# Reshaping an antibody Fv against a fungal SAM domain protein

The starting design was a 225-residue antibody Fv set against a SAM domain-containing protein from Mycenaceae. It lay across a patch of helices and the strand and loops beside them, with both chains contributing. All structures and outcomes here were computed, so experiments might show different effects on binding.

Target sequence: MSSQSAARSISIAGKTIPVPVLTVEKFCTEYALGEEIQKLLEDAKFQSAGALLEVAEGDLEKAGFKLGQIAELKRALREFLAPELAK

Starting design: VH: QVQLVQSGAEVKKPGASVKVSCKASGYTFTSSFMNWVRQAPGQGLEWMGLIRADGSYTNYAQKLQGRVTMTTDTSTSTAYMELRSLRSDDTAVYYCARSQPVYAFQYWGQGTLVTVSS VL: DIQMTQSPSSLSASVGDRVTITCKASQNIGYYLGWYQQKPGKAPKRLIYSASFLSSGVPSRFSGSGSGTEFTLTISNLQPEDFATYYCQQLDKYPLTFGQGTKLEIK

Co-folded model of the target and the binder:
Amino acid sequence: MSSQSAARSISIAGKTIPVPVLTVEKFCTEYALGEEIQKLLEDAKFQSAGALLEVAEGDLEKAGFKLGQIAELKRALREFLAPELAK
Amino acid sequence: QVQLVQSGAEVKKPGASVKVSCKASGYTFTSSFMNWVRQAPGQGLEWMGLIRADGSYTNYAQKLQGRVTMTTDTSTSTAYMELRSLRSDDTAVYYCARSQPVYAFQYWGQGTLVTVSS
Amino acid sequence: DIQMTQSPSSLSASVGDRVTITCKASQNIGYYLGWYQQKPGKAPKRLIYSASFLSSGVPSRFSGSGSGTEFTLTISNLQPEDFATYYCQQLDKYPLTFGQGTKLEIK
Repeated sequence: MSSQSAARSISIAGKTIPVPVLTVEKFCTEYALGEEIQKLLEDAKFQSAGALLEVAEGDLEKAGFKLGQIAELKRALREFLAPELAK
Repeated sequence: QVQLVQSGAEVKKPGASVKVSCKASGYTFTSSFMNWVRQAPGQGLEWMGLIRADGSYTNYAQKLQGRVTMTTDTSTSTAYMELRSLRSDDTAVYYCARSQPVYAFQYWGQGTLVTVSS
Repeated sequence: DIQMTQSPSSLSASVGDRVTITCKASQNIGYYLGWYQQKPGKAPKRLIYSASFLSSGVPSRFSGSGSGTEFTLTISNLQPEDFATYYCQQLDKYPLTFGQGTKLEIK
């Protein structure tokens, strides 16, 4: 895998969308998710915000995320993806 | 569409303060930041600092720490930058610019010329 | 602070040319780099974000590449409207520093 790409392609509803690489640390601090969610993401070994789109909600529950935290993650992901989806 | 409209040009004497406003219109993302950038005549762009749109976080360039205050008024969608103890080398065009992480500065105001002269 | 050094500081080129502007960071900034175009008397306009993502409404003759410490902005098939000053900016760590600018003059 080449690391020179500024994008990670993900599939949403059958559509492949390139998204910028955004580290878990920046995702959490800049999208106001807080330190508790950041720790949970790091403990679960997520490297980037885009990786969250590859897991099911049930897997997040098994990893220790609570209902409200999952709701905040969904909000932050929508905000992160919105500029690319608007293209 | 998102539009940033800044307050008008100002002429100040050394030692005074200036407060520039930046009114946002259109839909904006709640997790965005308002940045302030200045540009002295004939010079490049200098980042001054930022404030989160909800006012909960600020970060100022060290060069300006102690002289700058950034605030927001969410009820009017307006950001403010106040620079105190003005000096002649603070003469510049001051821009507000809205950003989200990784998306750089997406939207820019039209600029506000602040002239500091004796 | 992360210093951003652009090269060249200025250049002249003809319509139709391909030009490359380089931006070097004093430390690794990953992909957290933007490119801006500024015309006299106007606010900067974002061209590229995240090193290589083209902003909506920007012609495809503009492209960005690089990661880490070295980045390039390439303008192919140069047009008269591309006469401007170009800035890079790192967005990895505060302060969010700009390069010193590259003035592109078109003959």

With residues numbered sequentially along each chain, the core of the interface was heavy Gln100 through Tyr103, in CDR-H3. Heavy Pro101 rested against target Glu30 and Tyr31, heavy Val102 met target Pro20, and heavy Tyr103 lay among target Pro20, Phe80, Pro83 and Glu84. On one flank, light Phe53 covered target Ala7 and Pro18 through Pro20, while light Tyr49 hydrogen-bonded to target Glu84 and Lys87. Light Tyr32 and Asp92 met target Lys26.

Each mutant was made from, and compared with, the best design up to that point, called the parent.

## 1. Heavy Thr30 to His and heavy Val102 to Asp

Changing heavy Thr30 to His in CDR-H1 and heavy Val102 to Asp in CDR-H3 made predicted affinity far lower. The threonine had only grazed target Glu79, whereas the histidine leaned on target Arg75. The aspartate stayed against target Pro20, putting a carboxylate on a nonpolar ring, where it probably gave up water for little return. Light Tyr49 also lost its hydrogen bond to target Lys87. Neither mutation was kept.

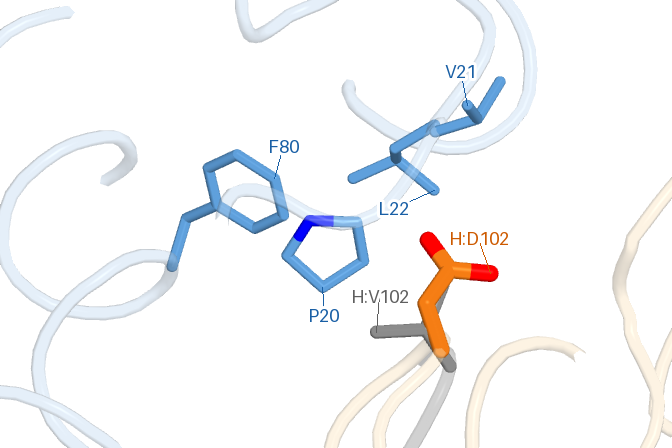
Heavy Val102 to Asp near target Pro20, Leu22 and Phe80, with the old side chain gray, the new one orange and target residues blue. The close-ups each come from a single predicted structure, whose polar contacts are dashed; only those that persist from model to model count as bonds in the text.

## 2. Light Tyr32 to Arg and light Ser56 to Gly

The mutant with light Tyr32 to Arg in CDR-L1 and light Ser56 to Gly in CDR-L2 was far inferior by the score. The tyrosine had lain against target Lys26 and hydrogen-bonded to the backbone of target Thr23. Arginine found a salt bridge to target Glu30 but brought its positive charge close to that lysine, and the repulsion and lost ring may have outweighed the gain. Light position 56 only brushed target Lys87 in either form. The parent stayed.

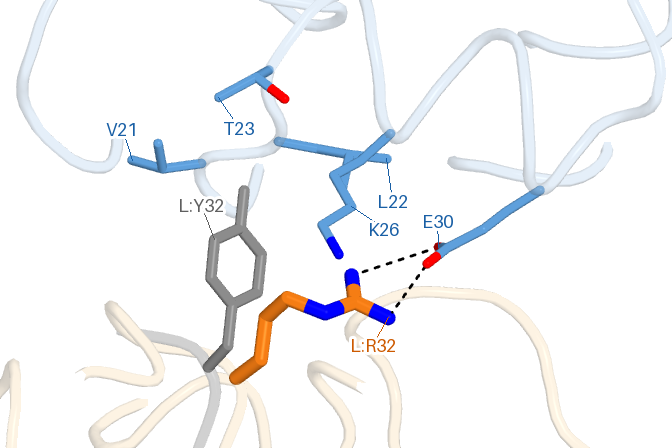
Light Tyr32 to Arg, with target Thr23, Lys26 and Glu30.

## 3. Heavy Arg52 to Phe and light Tyr49 to Trp

Predicted affinity was much lower with heavy Arg52 to Phe in CDR-H2 and light Tyr49 to Trp in the framework, and both were dropped. The arginine had hydrogen-bonded to the backbone of target Thr29, and the tyrosine to target Glu84 and Lys87. The mutant could not be placed reliably, so its contacts were unknown. On chemical grounds, a phenyl ring could not replace the first bond, nor could tryptophan both donate and accept as a hydroxyl does.

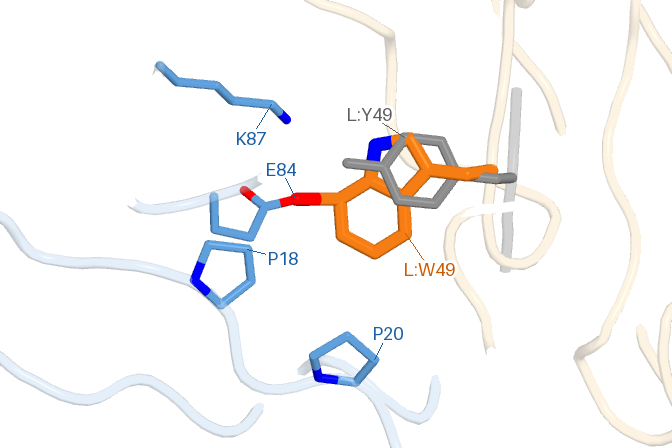
Light Tyr49 to Trp, with target Pro18, Pro20, Glu84 and Lys87.

## 4. Heavy Tyr103 to His and light Tyr31 to Trp

Heavy Tyr103 to His, paired with light Tyr31 to Trp in CDR-L1, proved greatly inferior by the score. Histidine still touched target Phe80 and Pro83, but lost target Pro20, Glu84 and the hydrogen bond to the Phe80 backbone. The smaller ring was probably too short to span this site. The tryptophan rested on target Ser5, replacing contact with target Ala6 and a bond to the backbone of target Gln4. The parent was retained.

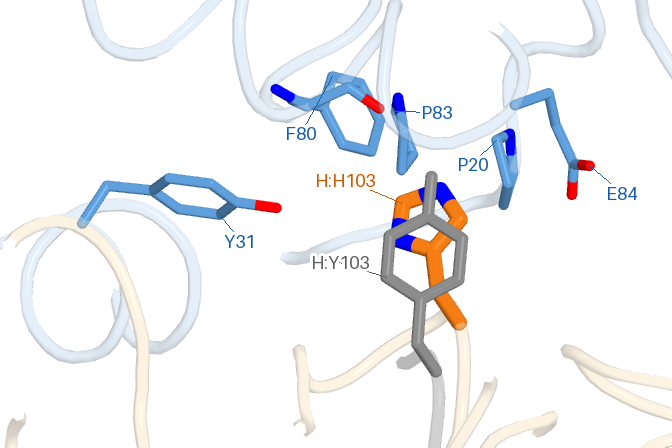
Heavy Tyr103 to His, with target Pro20, Phe80, Pro83 and Glu84.

## 5. Light Tyr49 to Glu and light Phe53 to Leu

Together, light Tyr49 to Glu and light Phe53 to Leu in CDR-L2 gave far lower predicted affinity and were discarded. No dependable complex emerged, leaving only the old contacts to reason from. Glutamate might have paired with target Lys87, but would also have faced the like charge of target Glu84. Leucine offered less flat surface to the target stretch from Pro18 through Pro20.

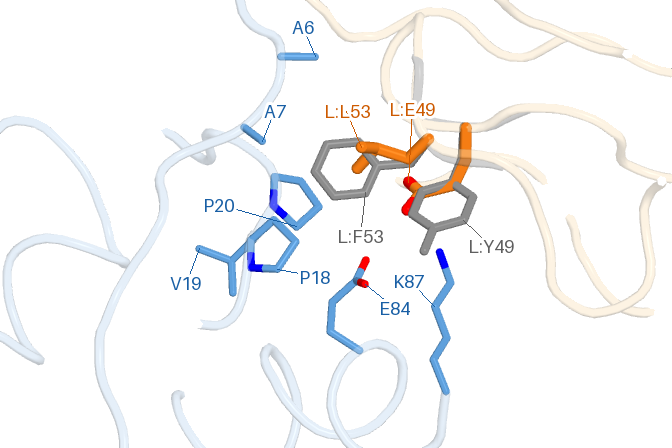
Light Phe53 to Leu and light Tyr49 to Glu, overlaid on the parent's pose, with target Ala7, Pro18, Pro20, Glu84 and Lys87.

## 6. Heavy Ser31 to Asn and light Ser50 to Thr

With heavy Ser31 to Asn in CDR-H1 and light Ser50 to Thr in CDR-L2, the design was far inferior by the score. The heavy serine had fitted against target Tyr31 and hydrogen-bonded to target Glu79, while asparagine merely skimmed that glutamate. The threonine made firmer contact with target Pro20, but neighbouring light Tyr49 stopped lying against target Lys87. One or both sites may have had little room for extra bulk, and both serines stayed.

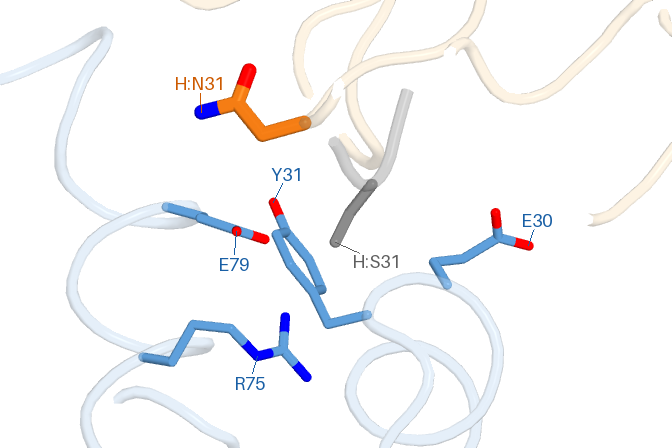
Heavy Ser31 to Asn, with target Tyr31, Arg75 and Glu79.

## 7. Heavy Pro101 to Ala and light Leu96 to Tyr

Changing heavy Pro101 to Ala and light Leu96 to Tyr in CDR-L3 made predicted affinity higher. Alanine preserved the contacts with target Glu30 and Tyr31. The leucine had made no consistent contact, but the longer tyrosine hydrogen-bonded to target Lys26 and Glu30. The backbone of light Leu91 also bonded to that lysine, although light Asp92 lost its salt bridge to it. The new bonds were a plausible cause, but neither mutation was tested alone. Both passed into the new parent.

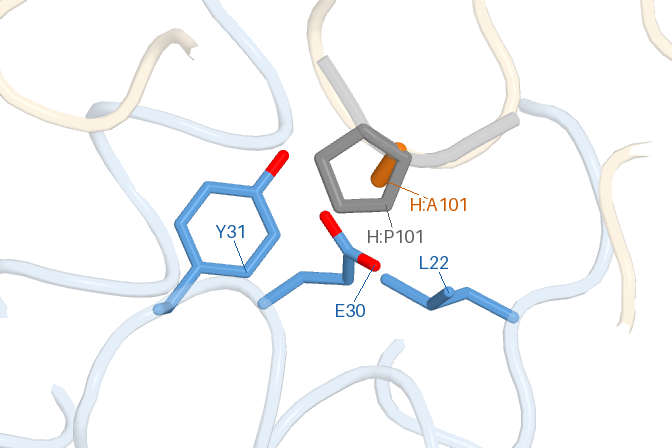
Heavy Pro101 to Ala, with target Leu22, Glu30 and Tyr31.

## 8. Light Phe53 to Ile and light Tyr96 to Lys

Light Phe53 to Ile with light Tyr96 to Lys was much inferior by the score. Isoleucine held on to target Ala7, Pro18 and Pro20 but missed Val19. The lysine made no lasting contact, so the bonds to target Lys26 and Glu30 disappeared. A neutral hydroxyl probably suited that pair of opposite charges better than a flexible cation did. Both aromatic residues were kept.

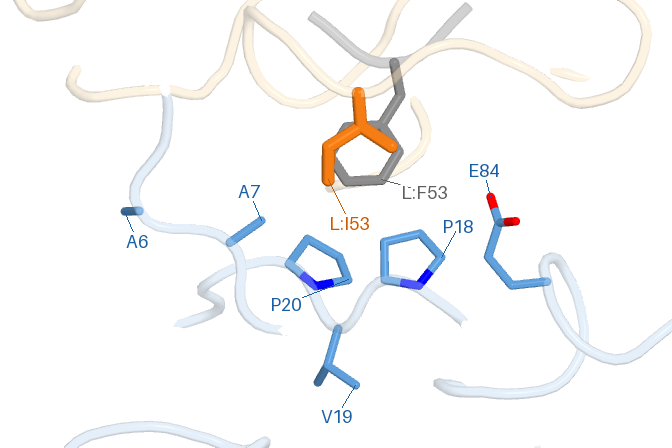
Light Phe53 to Ile, with target Ala7, Pro18, Val19 and Pro20.

## 9. Heavy Phe33 to Val and light Tyr31 to Arg

Predicted affinity was lower after heavy Phe33 to Val in CDR-H1 and light Tyr31 to Arg. Valine scarcely reached target Glu30, which the phenylalanine had covered, and arginine found no stable partner where the tyrosine had touched target Ala6. Heavy Phe29, Thr30 and Ser31 also lost contacts with target Ala82, Glu79 and Tyr31, respectively. Thinner packing seemed the likely cost, and the parent stood.

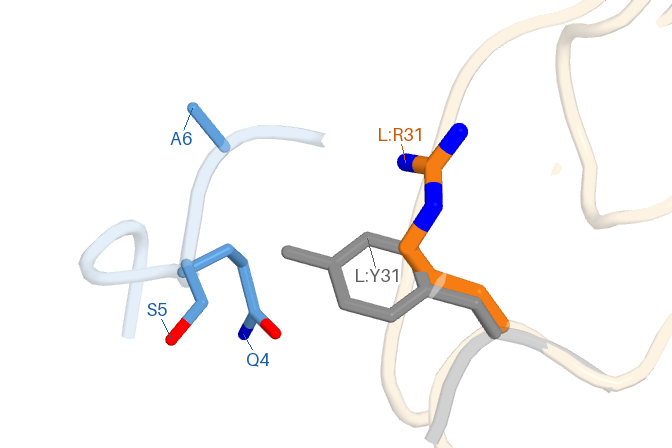
Light Tyr31 to Arg, with target Gln4, Ser5 and Ala6.

## 10. Heavy Phe33 to Leu and heavy Val102 to Leu

Combining heavy Phe33 to Leu with heavy Val102 to Leu gave much lower predicted affinity, and neither went forward. In the parent, the phenylalanine lay on target Glu30 and the valine on target Pro20 and Leu22. The mutant's placement was too uncertain for contacts to explain the result. Since both sites remained hydrophobic, shape probably mattered in at least one.

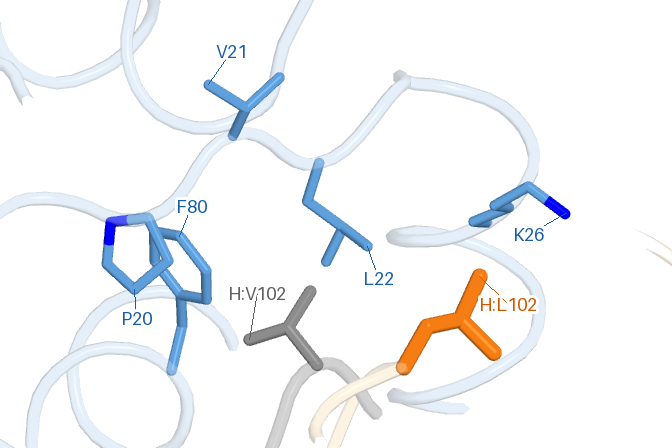
Heavy Val102 to Leu, with target Pro20, Leu22 and Phe80.

## 11. Heavy Arg52 to Tyr and light Tyr31 to Phe

The mutant carrying heavy Arg52 to Tyr and light Tyr31 to Phe was far inferior by the score and was set aside. The local contacts did not explain this: the new tyrosine settled on target Ala32, which arginine had only grazed, and the phenylalanine added target Gln4 and Ser5 to Ala6. Heavy Phe29, Thr30 and Ser31 lost the same contacts as in mutants 8 and 9, which suggested a shift in how CDR-H1 was seated.

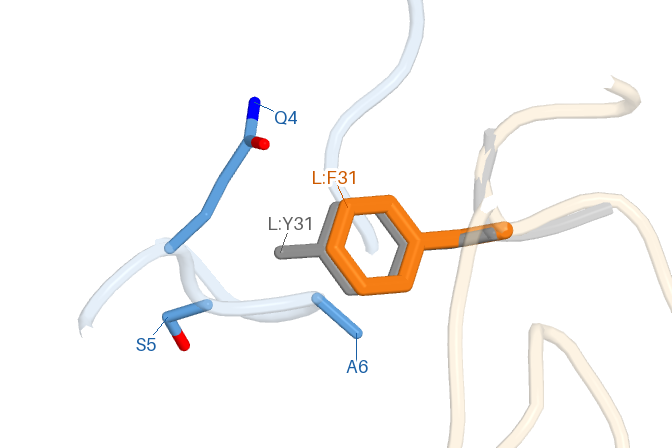
Light Tyr31 to Phe, with target Gln4, Ser5 and Ala6.

## 12. Heavy Tyr57 to Lys and heavy Ala101 to Ser

Heavy Tyr57 to Lys in CDR-H2, paired with heavy Ala101 to Ser, proved superior by the score. Serine kept alanine's fit against target Glu30 and Tyr31 and added a hydrogen bond to the glutamate. The tyrosine had made no regular contact, and the lysine only brushed target Thr29, though its charge may have suited the acidic residue next door. Either mutation could have helped, and this mutant became the parent.

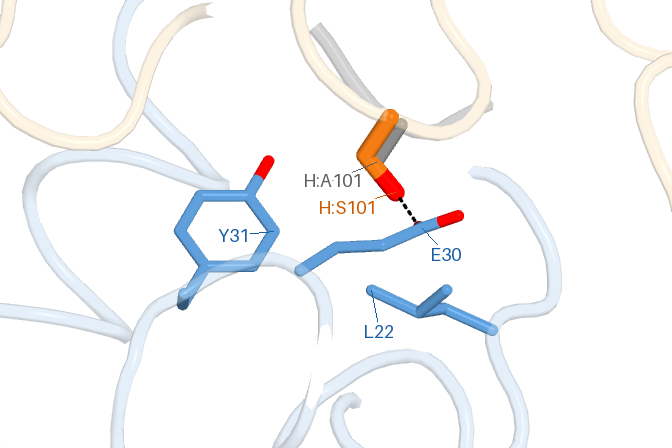
Heavy Ala101 to Ser, with target Leu22, Glu30 and Tyr31.

## 13. Heavy Phe29 to Leu and heavy Ser101 to Gly

With heavy Phe29 to Leu in CDR-H1 and heavy Ser101 to Gly, predicted affinity was far lower. Leucine retained contact with target Glu79 but not Ala82. Glycine lost the hydrogen bond to target Glu30 and most of the contact with that residue and target Tyr31. Removing the side chain probably left a gap and may have loosened CDR-H3. The parent was unchanged.

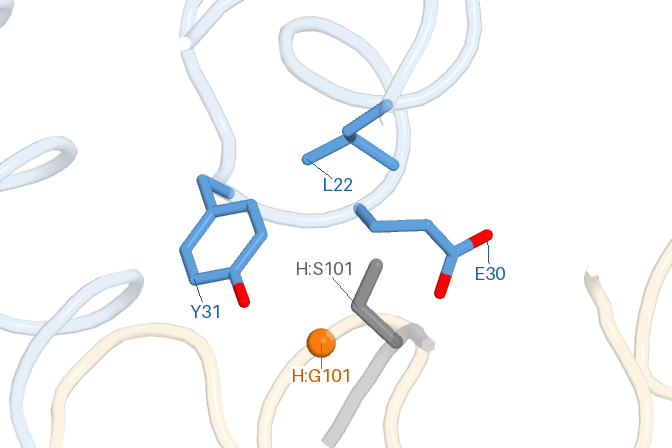
Heavy Ser101 to Gly, with target Leu22, Glu30 and Tyr31.

## 14. Heavy Ala53 to Leu and heavy Ser101 to Pro

Heavy Ala53 to Leu in CDR-H2 and heavy Ser101 to Pro yielded a mutant inferior by the score. Heavy position 53 had no persistent contact in either form. Proline still sat against target Glu30 and Tyr31, and its backbone bonded to the latter, but the glutamate lost its hydrogen bonds from heavy Ser101 and light Tyr96. Gains elsewhere, including a salt bridge from heavy Lys57 to target Glu30, left the contacts inconclusive. Neither mutation was adopted.

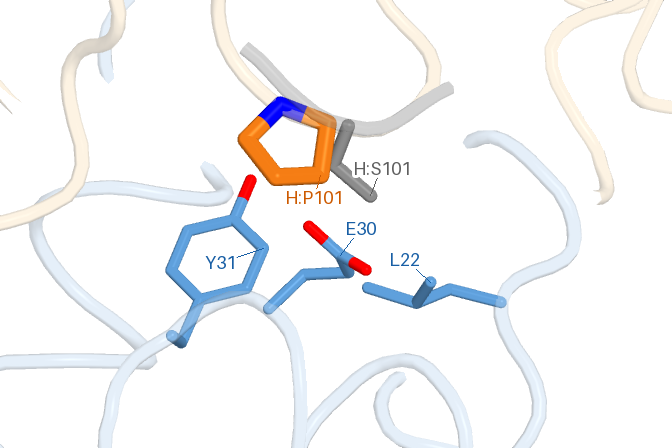
Heavy Ser101 to Pro, with target Leu22, Glu30 and Tyr31.

## 15. Heavy Ala53 to Ile, Ser101 to Ala and Val102 to Pro, with light Leu91 to Asp

Heavy Ala53 to Ile, heavy Ser101 to Ala, heavy Val102 to Pro and light Leu91 to Asp in CDR-L3 together gave higher predicted affinity. Proline kept valine's contacts with target Pro20 and Leu22 and reached Phe80 too, so its compact ring may have filled this nonpolar patch better. Alanine gave up serine's hydrogen bond but lay against target Lys26 and Glu30, with its backbone bonded to target Tyr31. The isoleucine made no consistent contact, and the aspartate preserved a backbone bond to target Lys26.

Target Glu30 lost its bond to light Tyr96, while gaining a salt bridge to heavy Lys57 and a bond from heavy Arg52 to its backbone. No single mutation could be credited, and all four were kept.

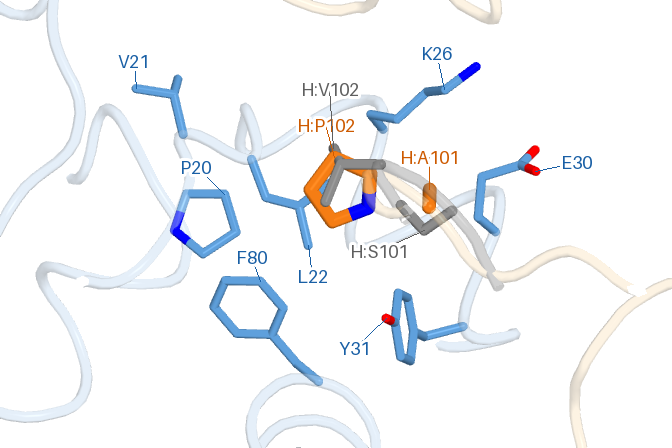
Heavy Val102 to Pro and heavy Ser101 to Ala, with target Pro20, Leu22, Lys26, Glu30, Tyr31 and Phe80.

## What the target wants from a binder

Mutant 15 was the best design overall, far superior to the start by the score. It carried heavy Ala53 to Ile, Tyr57 to Lys, Pro101 to Ala and Val102 to Pro, with light Leu91 to Asp and Leu96 to Tyr.

Final design: VH: QVQLVQSGAEVKKPGASVKVSCKASGYTFTSSFMNWVRQAPGQGLEWMGLIRIDGSKTNYAQKLQGRVTMTTDTSTSTAYMELRSLRSDDTAVYYCARSQAPYAFQYWGQGTLVTVSS VL: DIQMTQSPSSLSASVGDRVTITCKASQNIGYYLGWYQQKPGKAPKRLIYSASFLSSGVPSRFSGSGSGTEFTLTISNLQPEDFATYYCQQDDKYPYTFGQGTKLEIK

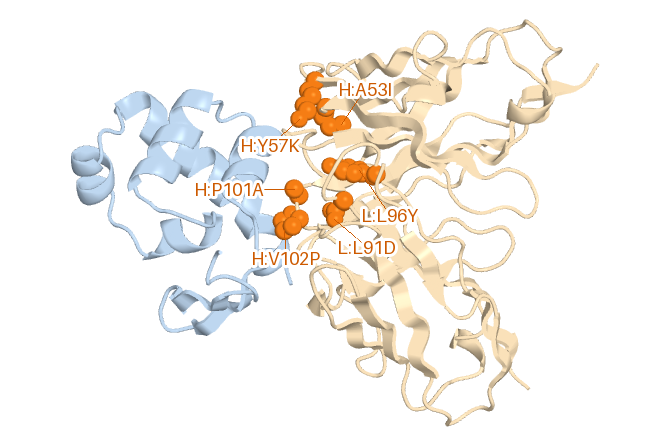
The whole final complex, with the target pale blue, the binder pale orange and side chains that differ from the start as orange spheres.

The final interface was modelled with confidence, though mutations always came in groups, so preferences at single positions remained inferences. Over target Pro20, Leu22 and Phe80, the predictions favored a compact nonpolar residue at heavy 102, proline in the best design, beside the long ring of heavy Tyr103. At heavy 101 they favored alanine or serine against target Glu30. They also favored keeping light Phe53 over the target strand, light Tyr32 at target Thr23 and Lys26, and heavy Phe33 on target Glu30.

Around the target's charges, the favored designs offered polar partners: light Tyr49 for target Glu84 and Lys87, heavy Ser31 for target Glu79, and light Tyr96 with the CDR-L3 backbone for target Lys26. Heavy Arg52, heavy Lys57 and light Tyr94 gathered around target Glu30.

The predictions went against mutants that shrank the contacting aromatics, put glycine at heavy 101, or placed aspartate or leucine at heavy 102. They also disfavored swapping the tyrosines at light 32, 49 or 96 for charged residues, probably because the target's opposite charges lay close together there, and a side chain drawn to one risked repulsion from the other.